Student: The target is a calcium-binding protein from Hyphomicrobiales.

Target sequence: MLDKDNDATVDIAEAKQAGAAVFDRLDLDKDGTLDIDELSGRLTKEELEAGNPGHKETLTKDQYLAIVDLRFKGVDSSHDQKLDIQELSSPSGESLVKLIVYRILI

Starting nanobody: QVQLVESGGGLVQAGGSLRLSCAASERTLDDYNMGWFRQAPGKEREFVAAIRRSGGSTDYADSVKGRFTISRDNNKNTISLQMNSLKPEDTAVYYCAAQFPPFKFFHEKFVDHWGQGTQVTVSS

Computed backbone of the complex, before any changes:
């Protein structure tokens, strides 16, 4: 249930659900977009621009989740649409974790 | 924005009991899986107990099963850890943790909010 054992994995649906929750918590003014200040280092300016070419200073929730999807696929070396803790601990996995875990980044 | 504050730590004799509490600054704990971690000096932080946001499902580290009980009171926006039959090896700083679902596990890498910690010291 609340598992600390060997089968801890994250699937794409869970990653997107968690990412959506992070987005909603960062969107303090509830305008449906995040700017670079609200993203607080979770994306570089270059990544923000790549995810939203016409509106390079902000992202919608759908655009944020598309980035989650791309990062998930980049970490999923086994292509089974599941990531274990080892994959999530890799440098590319940590980039995904920044999008799906809400925490105060210093 | 969630601020977590632990209380109830202190010094206790082996075999004794303590009850830790963790209060949140806002009524947002209903949205979180909640739990406790602990860290003894010179050791890595370790999982102690977790309780799902629904309040029905709990999990414990093997070292505390049968001695510790986690509970939550969403009306008071608190969680508690009842610690019975305490041993010197339970000596640690205890941290309250909140993890947003949907993950099926409770792991420190996925904790969204941490408390500041409360010291528990069990003397022999």
């Amino acid at each position: 249930m609340l598992d600390k054992d060997n089968d801890a994995t994250v699937d794409i649906a869970e990653a997107k659900q968690a990412g959506a929750a992070v987005f909603d918590r960062l969107d303090l003014d509830k305008d449906g977009t995040l700017d670079i200040d609200e993203l607080s280092g979770r994306l570089t300016k270059e990544e923000l621009e790549a995810g939203n070419p016409g509106h390079k200073e902000t992202l919608t929730k759908d655009q944020y989740l598309a980035i989650v999807d791309l990062r998930f696929k980049g970490v999923d070396s086994s292509h089974d649409q599941k990531l274990d803790i080892q994959e999530l601990s890799s440098p590319s996995g940590e980039s995904l974790v920044k999008l799906i875990v809400y925490r105060i980044l210093i | 924005q969630v601020q977590l504050v632990e209380s109830g730590g202190g010094l206790v004799q082996a075999g004794g009991s303590l009850r830790l509490s963790c209060a949140a600054s806002e009524r947002t704990l209903d949205d979180y899986n909640m739990g406790w971690f602990r860290q003894a000096p010179g050791k890595e932080r370790e999982f102690v107990a977790a309780i799902r946001r629904s309040g029905g499902s709990t999990d414990y580290a093997d070292s505390v099963k049968g001695r510790f009980t986690i509970s939550r009171d969403n009306n008071k926006n608190t969680i508690s850890l009842q610690m019975n039959s305490l041993k010197p090896e339970d000596t640690a700083v205890y941290y309250c943790a909140a993890q947003f679902p949907p993950f099926k596990f409770f792991h420190e890498k996925f904790v969204d909010h941490w408390g500041q910690g409360t010291q528990v010291t069990v003397s022999s």

All structures and binding outcomes here are predictions, with no measurements behind them.

The first round changes the binder's CDR3: P to N at position 102 and F to K at position 105. What happens?

Tutor: The modelled interface deteriorates. P102 rests against target E14, Q17 and A18, and F105 against target A8 and V10. The variant has no reliable placement, so lost nonpolar packing is only an inference.

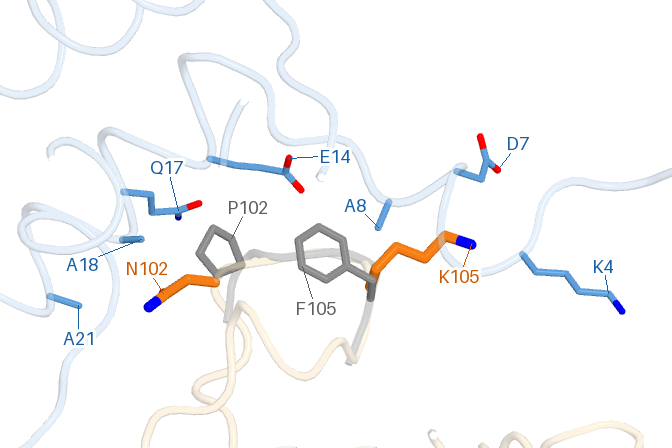
Changes at positions 102 and 105 near target A8, E14 and Q17, with old side chains gray, new ones orange and target residues blue. Each close-up shows one of several predicted models, with close polar atoms joined by dashes; the description keeps to bonds found in a majority of the models.

Student: What about S to I at position 57, D to Y at 59, F to N at 106 and H to Q at 113?

Tutor: That scores far below the template, our best design so far. CDR2's D59 meets target L2 and CDR3's H113 meets target Y102; both contacts may suffer, but the new arrangement is uncertain.

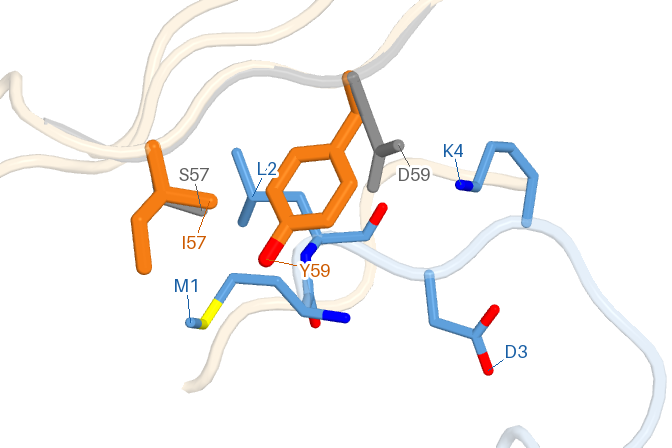
Changes at positions 57 and 59, overlaid on the template's pose near target M1 and L2.

Student: And Y to W at position 32, with S to I at 57?

Tutor: A weaker binder is expected. In CDR1, Y32 hydrogen-bonds to target R25, and tryptophan lacks the hydroxyl that probably makes this bond.

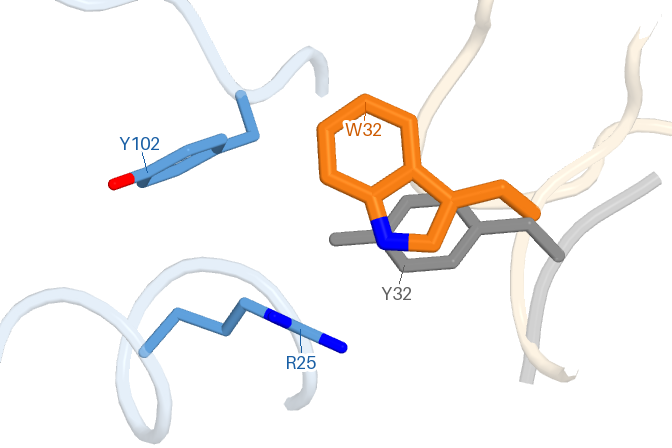
Y to W at position 32, beside target R25 and Y102.

Student: R to F at position 52 and F to H at 100?

Tutor: This pair scores below the template. CDR2's R52 lies against target L2, and CDR3's F100 against target A21. Either replacement might fit less well, though neither can be placed reliably.

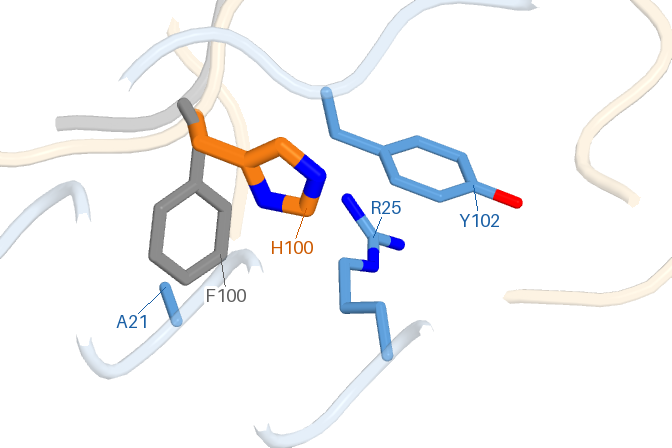
F to H at position 100, overlaid on the template's pose near target A21.

Student: Y to W at position 32, now with I to S at 51?

Tutor: The modelled interface deteriorates. The bond to target R25 is again at risk. Binder I51 only grazes target L2, so serine might instead disturb the nanobody's own packing.

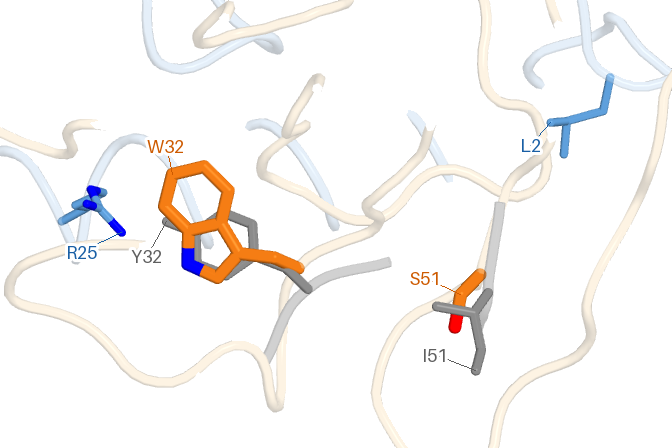
Changes at positions 32 and 51, with target L2 and R25.

Student: A to V at position 50, F to W at 103, F to L at 110 and D to N at 112?

Tutor: Predicted binding is much weaker. Binder F103 nestles among target V10, E14, A18 and I100, where tryptophan may be too bulky. All four original residues touch the target, however, so the cause stays open.

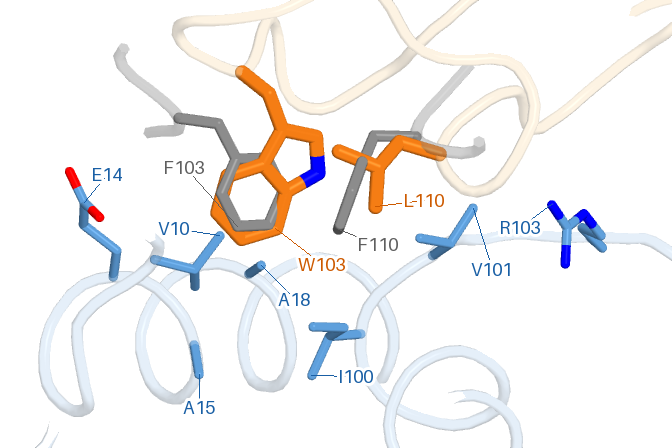
Changes at positions 103 and 110, among target V10, A18 and I100.

Student: R to M at position 52 and F to N at 105?

Tutor: It scores far below the template. Packing against target L2, A8 and V10 may be disrupted, but there is no dependable pose to confirm it.

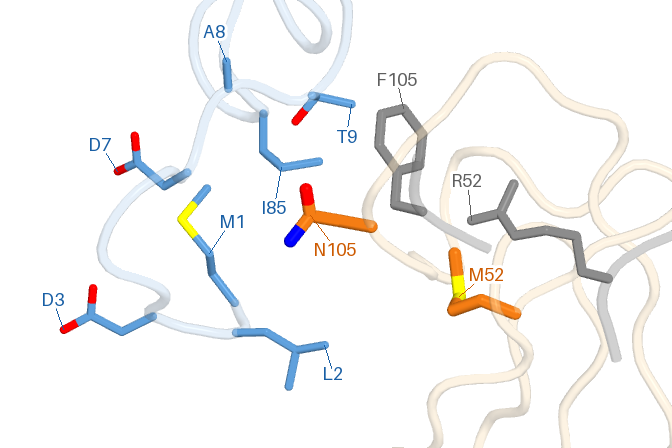
Changes at positions 52 and 105, near target L2 and A8.

Student: Y to W at position 32 with K to S at 109?

Tutor: This is expected to be a weaker binder. CDR3's K109 touches target S89 and V97 and forms a salt bridge with target E94. Serine is uncharged and probably too short, though tryptophan may also contribute.

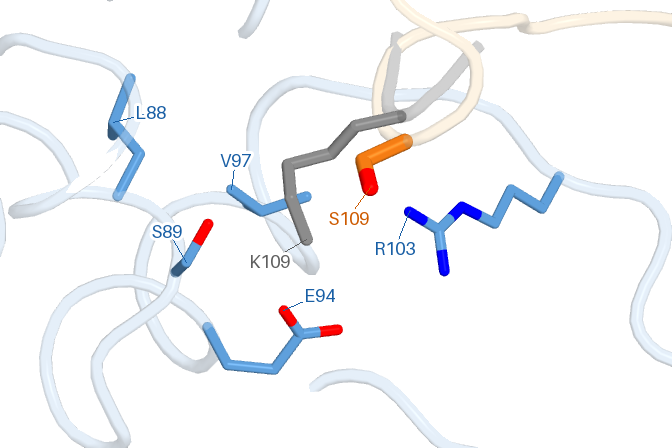
K to S at position 109, near target S89, E94 and V97.

Student: D to Y at position 59 and F to M at 100?

Tutor: The modelled interface deteriorates. The binder shifts: Y59 only brushes target D3 and D5, and M100 meets target Y102 instead of A21. Binder F103 gains packing, which apparently cannot offset Y32 losing target R25 and P102 leaving target E14 and Q17.

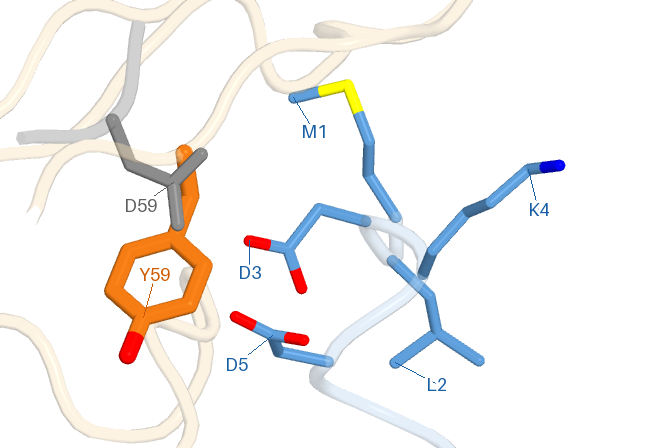
D to Y at position 59, near target L2, D3 and D5.

Student: P to A at position 102 and D to E at 112?

Tutor: The modelled interface improves, and this becomes the template. E112 keeps aspartate's packing and backbone hydrogen bond with target Y102 and adds a salt bridge to target R25, plausibly because its extra methylene extends its reach. A102 retains only target Q17, while binder F100 gains target Q17 and A18. Either change could be responsible.

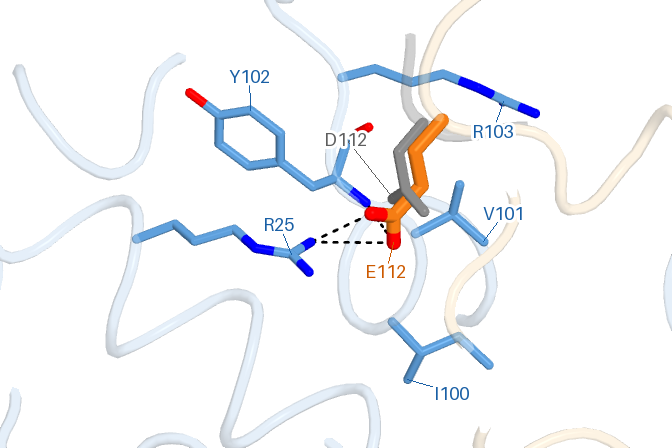
D to E at position 112, with target R25 and Y102.

Student: F to L at position 105 and F to S at 106?

Tutor: That scores far below the new template. F105 spans target D3, A8, T9 and V10, and F106 bonds backbone to backbone with target D3. Removing both rings might reshape this stretch of CDR3.

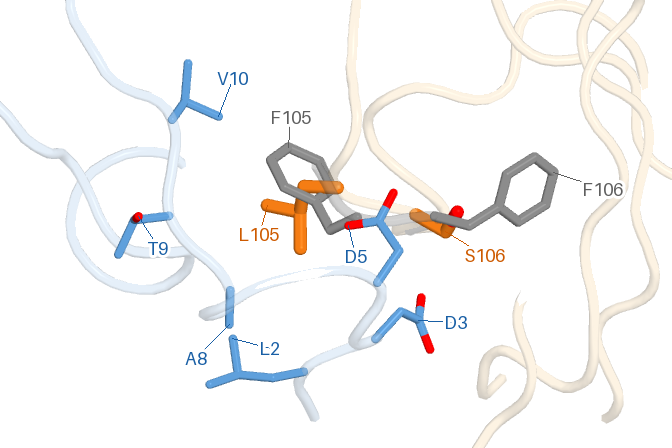
Changes at positions 105 and 106, near target D3, A8 and V10.

Student: R to N at position 52, F to H at 100, K to I at 109 and V to I at 111?

Tutor: A much weaker binder is expected. The changes remove the charge pairing with target E94 and may disturb packing on target L2, Q17, A18 and A21. Without a trustworthy pose, the contacts cannot say which matters.

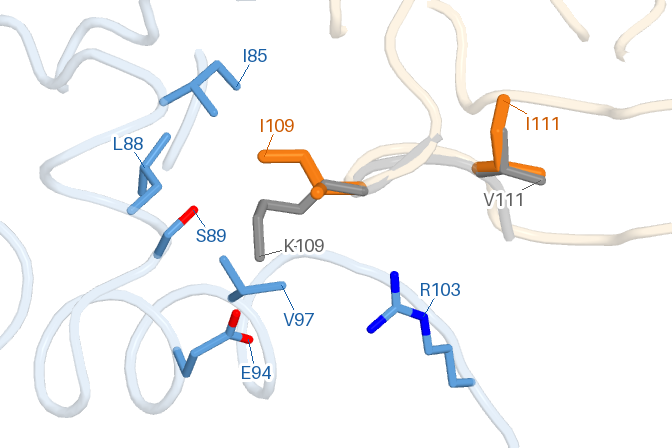
Changes at positions 109 and 111, overlaid on the template's pose near target E94 and R103.

Student: F to D at position 105 and F to L at 110?

Tutor: This scores above the template, and both changes carry forward. D105 still touches target A8 and hydrogen-bonds to the backbone of target T9, perhaps outweighing repulsion from target D3. The smaller L110 keeps target V10 but releases L88 and V101. Nearby, binder F103 gains target I100 and H107 gains target A8, suggesting the loop settles differently.

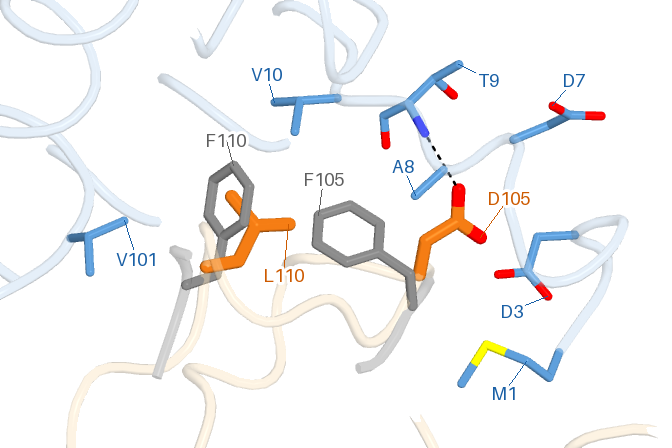
Changes at positions 105 and 110, near target A8, T9 and V10.

Student: A to K at position 102, D to F at 105, K to D at 109 and V to Y at 111?

Tutor: The modelled interface deteriorates sharply. Phenylalanine cannot make aspartate's side-chain bond to target T9, and D109 could repel target E94. The larger residues at 102 and 111 may add crowding.

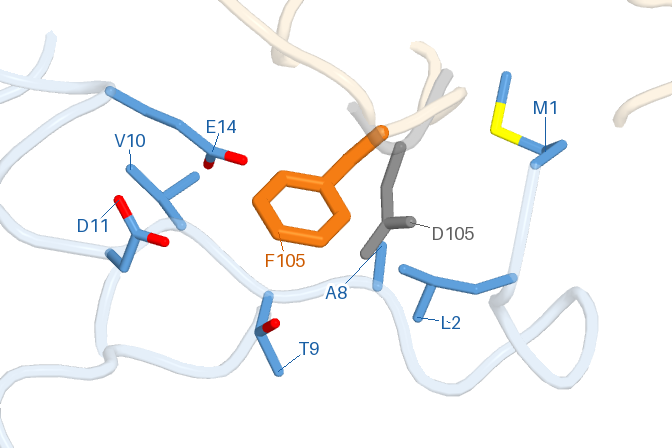
D to F at position 105, overlaid on the template's pose near target A8 and T9.

Student: D to Y at position 59, K to P at 109, L to Y at 110 and V to L at 111?

Tutor: The result falls far below the template. Binder K109 and V111 both make backbone hydrogen bonds with target R103, which proline could distort. Tyrosine might also fit poorly against target V10.

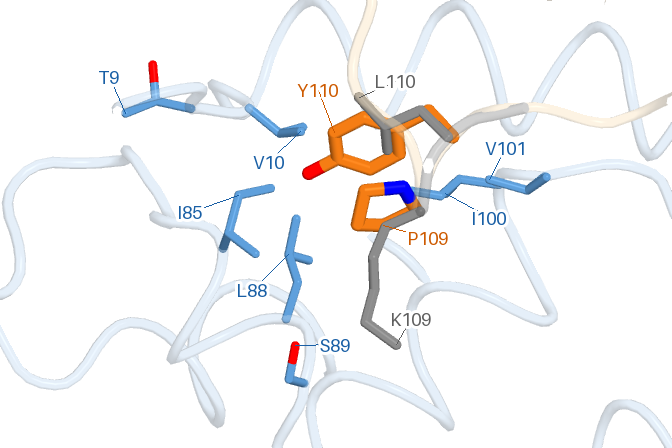
Changes at positions 109 and 110, overlaid on the template's pose near target V10 and S89.

Student: F to H at position 100 and E to A at 112?

Tutor: Binding is predicted to be much weaker. Alanine cannot form the salt bridge to target R25, a plausible cost, while histidine may alter packing against target A18 and A21.

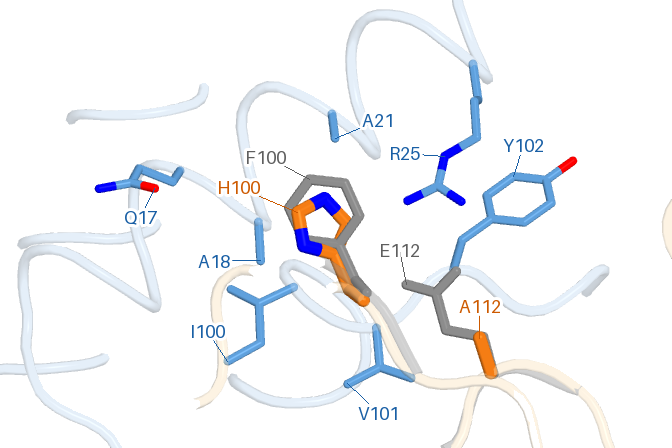
Changes at positions 100 and 112, overlaid on the template's pose near target A21 and R25.

Student: F to G at position 103 and E to F at 112?

Tutor: The modelled interface deteriorates greatly. Glycine removes the ring lying among target V10, A18, I100 and V101, and F112 has no charge for target R25. Two anchors probably go at once.

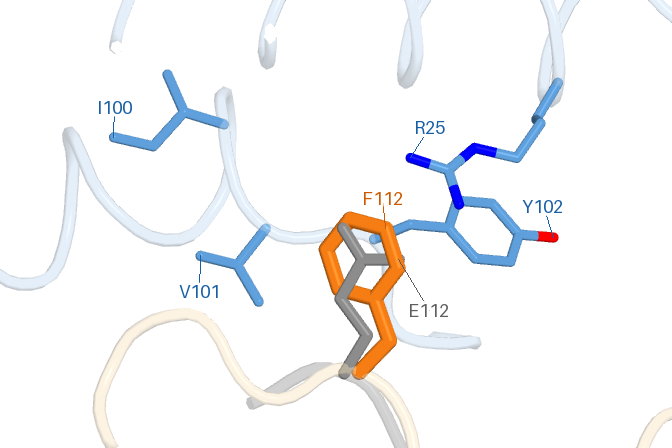
E to F at position 112, overlaid on the template's pose near target R25 and Y102.

Student: Y to Q at position 32 and F to V at 106?

Tutor: It scores below the template. Q32 loses the hydrogen bond to target R25, and binder K104 loses a salt bridge to target D11. Neither residue at 106 holds a steady contact, so any effect there is probably indirect.

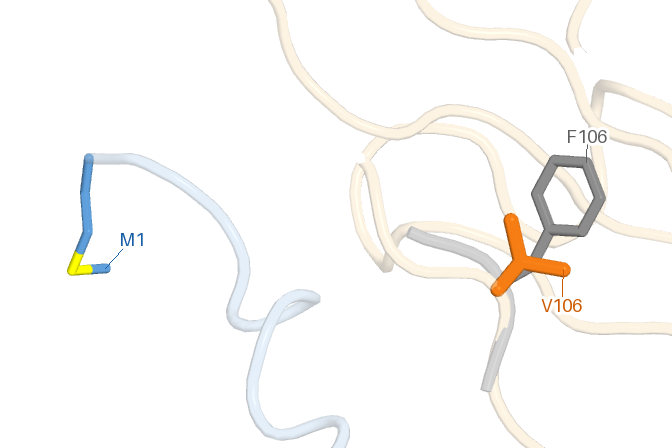
F to V at position 106, with target M1.

Student: L to I at position 29, F to D at 100, K to I at 109 and V to I at 111?

Tutor: This is expected to be a stronger binder, and all four changes stay. I109 trades the salt bridge with target E94 for packing against target I85 and L88, which suit a branched hydrocarbon. Both I109 and I111 keep their backbone bonds with target R103. D100 retains target A18 but loses A21, and CDR1's I29 makes no lasting contact. The same changes at 109 and 111 appear in an earlier, much poorer variant, so the accompanying changes seem to matter.

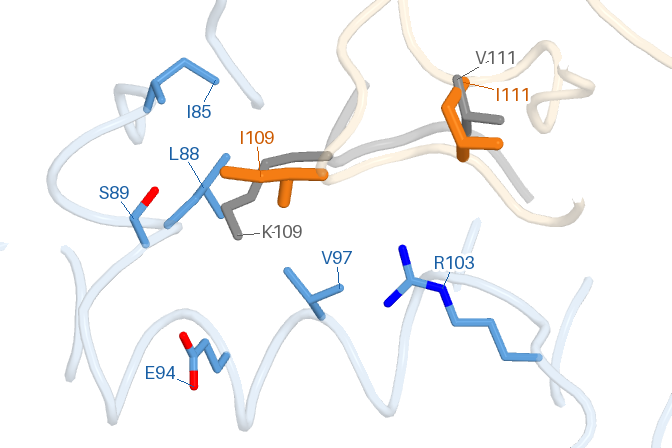
Changes at positions 109 and 111, near target I85, L88 and R103.

Student: Which design is best overall?

Tutor: That one, which scores far above the start, with moderate confidence in its predicted interface. It carries I29, D100, A102, D105, I109, L110, I111 and E112.

Its sequence: QVQLVESGGGLVQAGGSLRLSCAASERTIDDYNMGWFRQAPGKEREFVAAIRRSGGSTDYADSVKGRFTISRDNNKNTISLQMNSLKPEDTAVYYCAAQDPAFKDFHEILIEHWGQGTQVTVSS

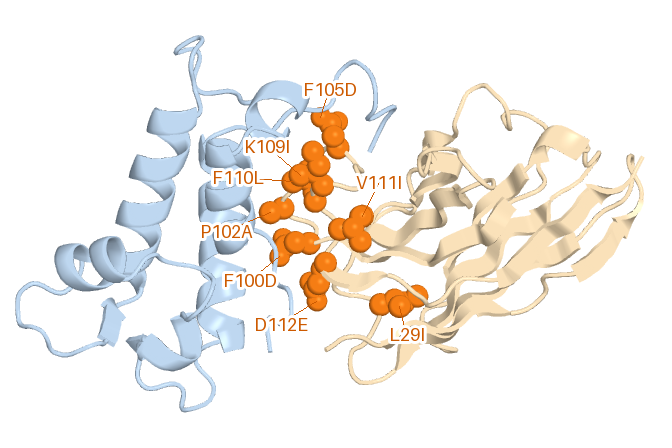
The whole complex, with the target pale blue, the binder pale orange and side chains that differ from the start as orange spheres.

Student: So what does this target want from a binder?

Tutor: The predictions favor an interface carried by CDR3. Its nonpolar part places F103 against target V10, A18, I100 and V101, L110 on target V10, and I109 on target I85 and L88. Its polar part has E112 reaching target R25, D105 bonding to the backbone of target T9, K104 pairing with target E14, and backbone bonds joining positions 109 and 111 to target R103. In CDR1, they favor keeping Y32 as another partner for target R25.

They disfavor designs that replace Y32 or F103, remove the acid at 112, put histidine at 100, or put serine, aspartate or proline at 109. Every round combines changes, so these preferences are inferences, and a residue that appears in a poor combination can still belong in a better one.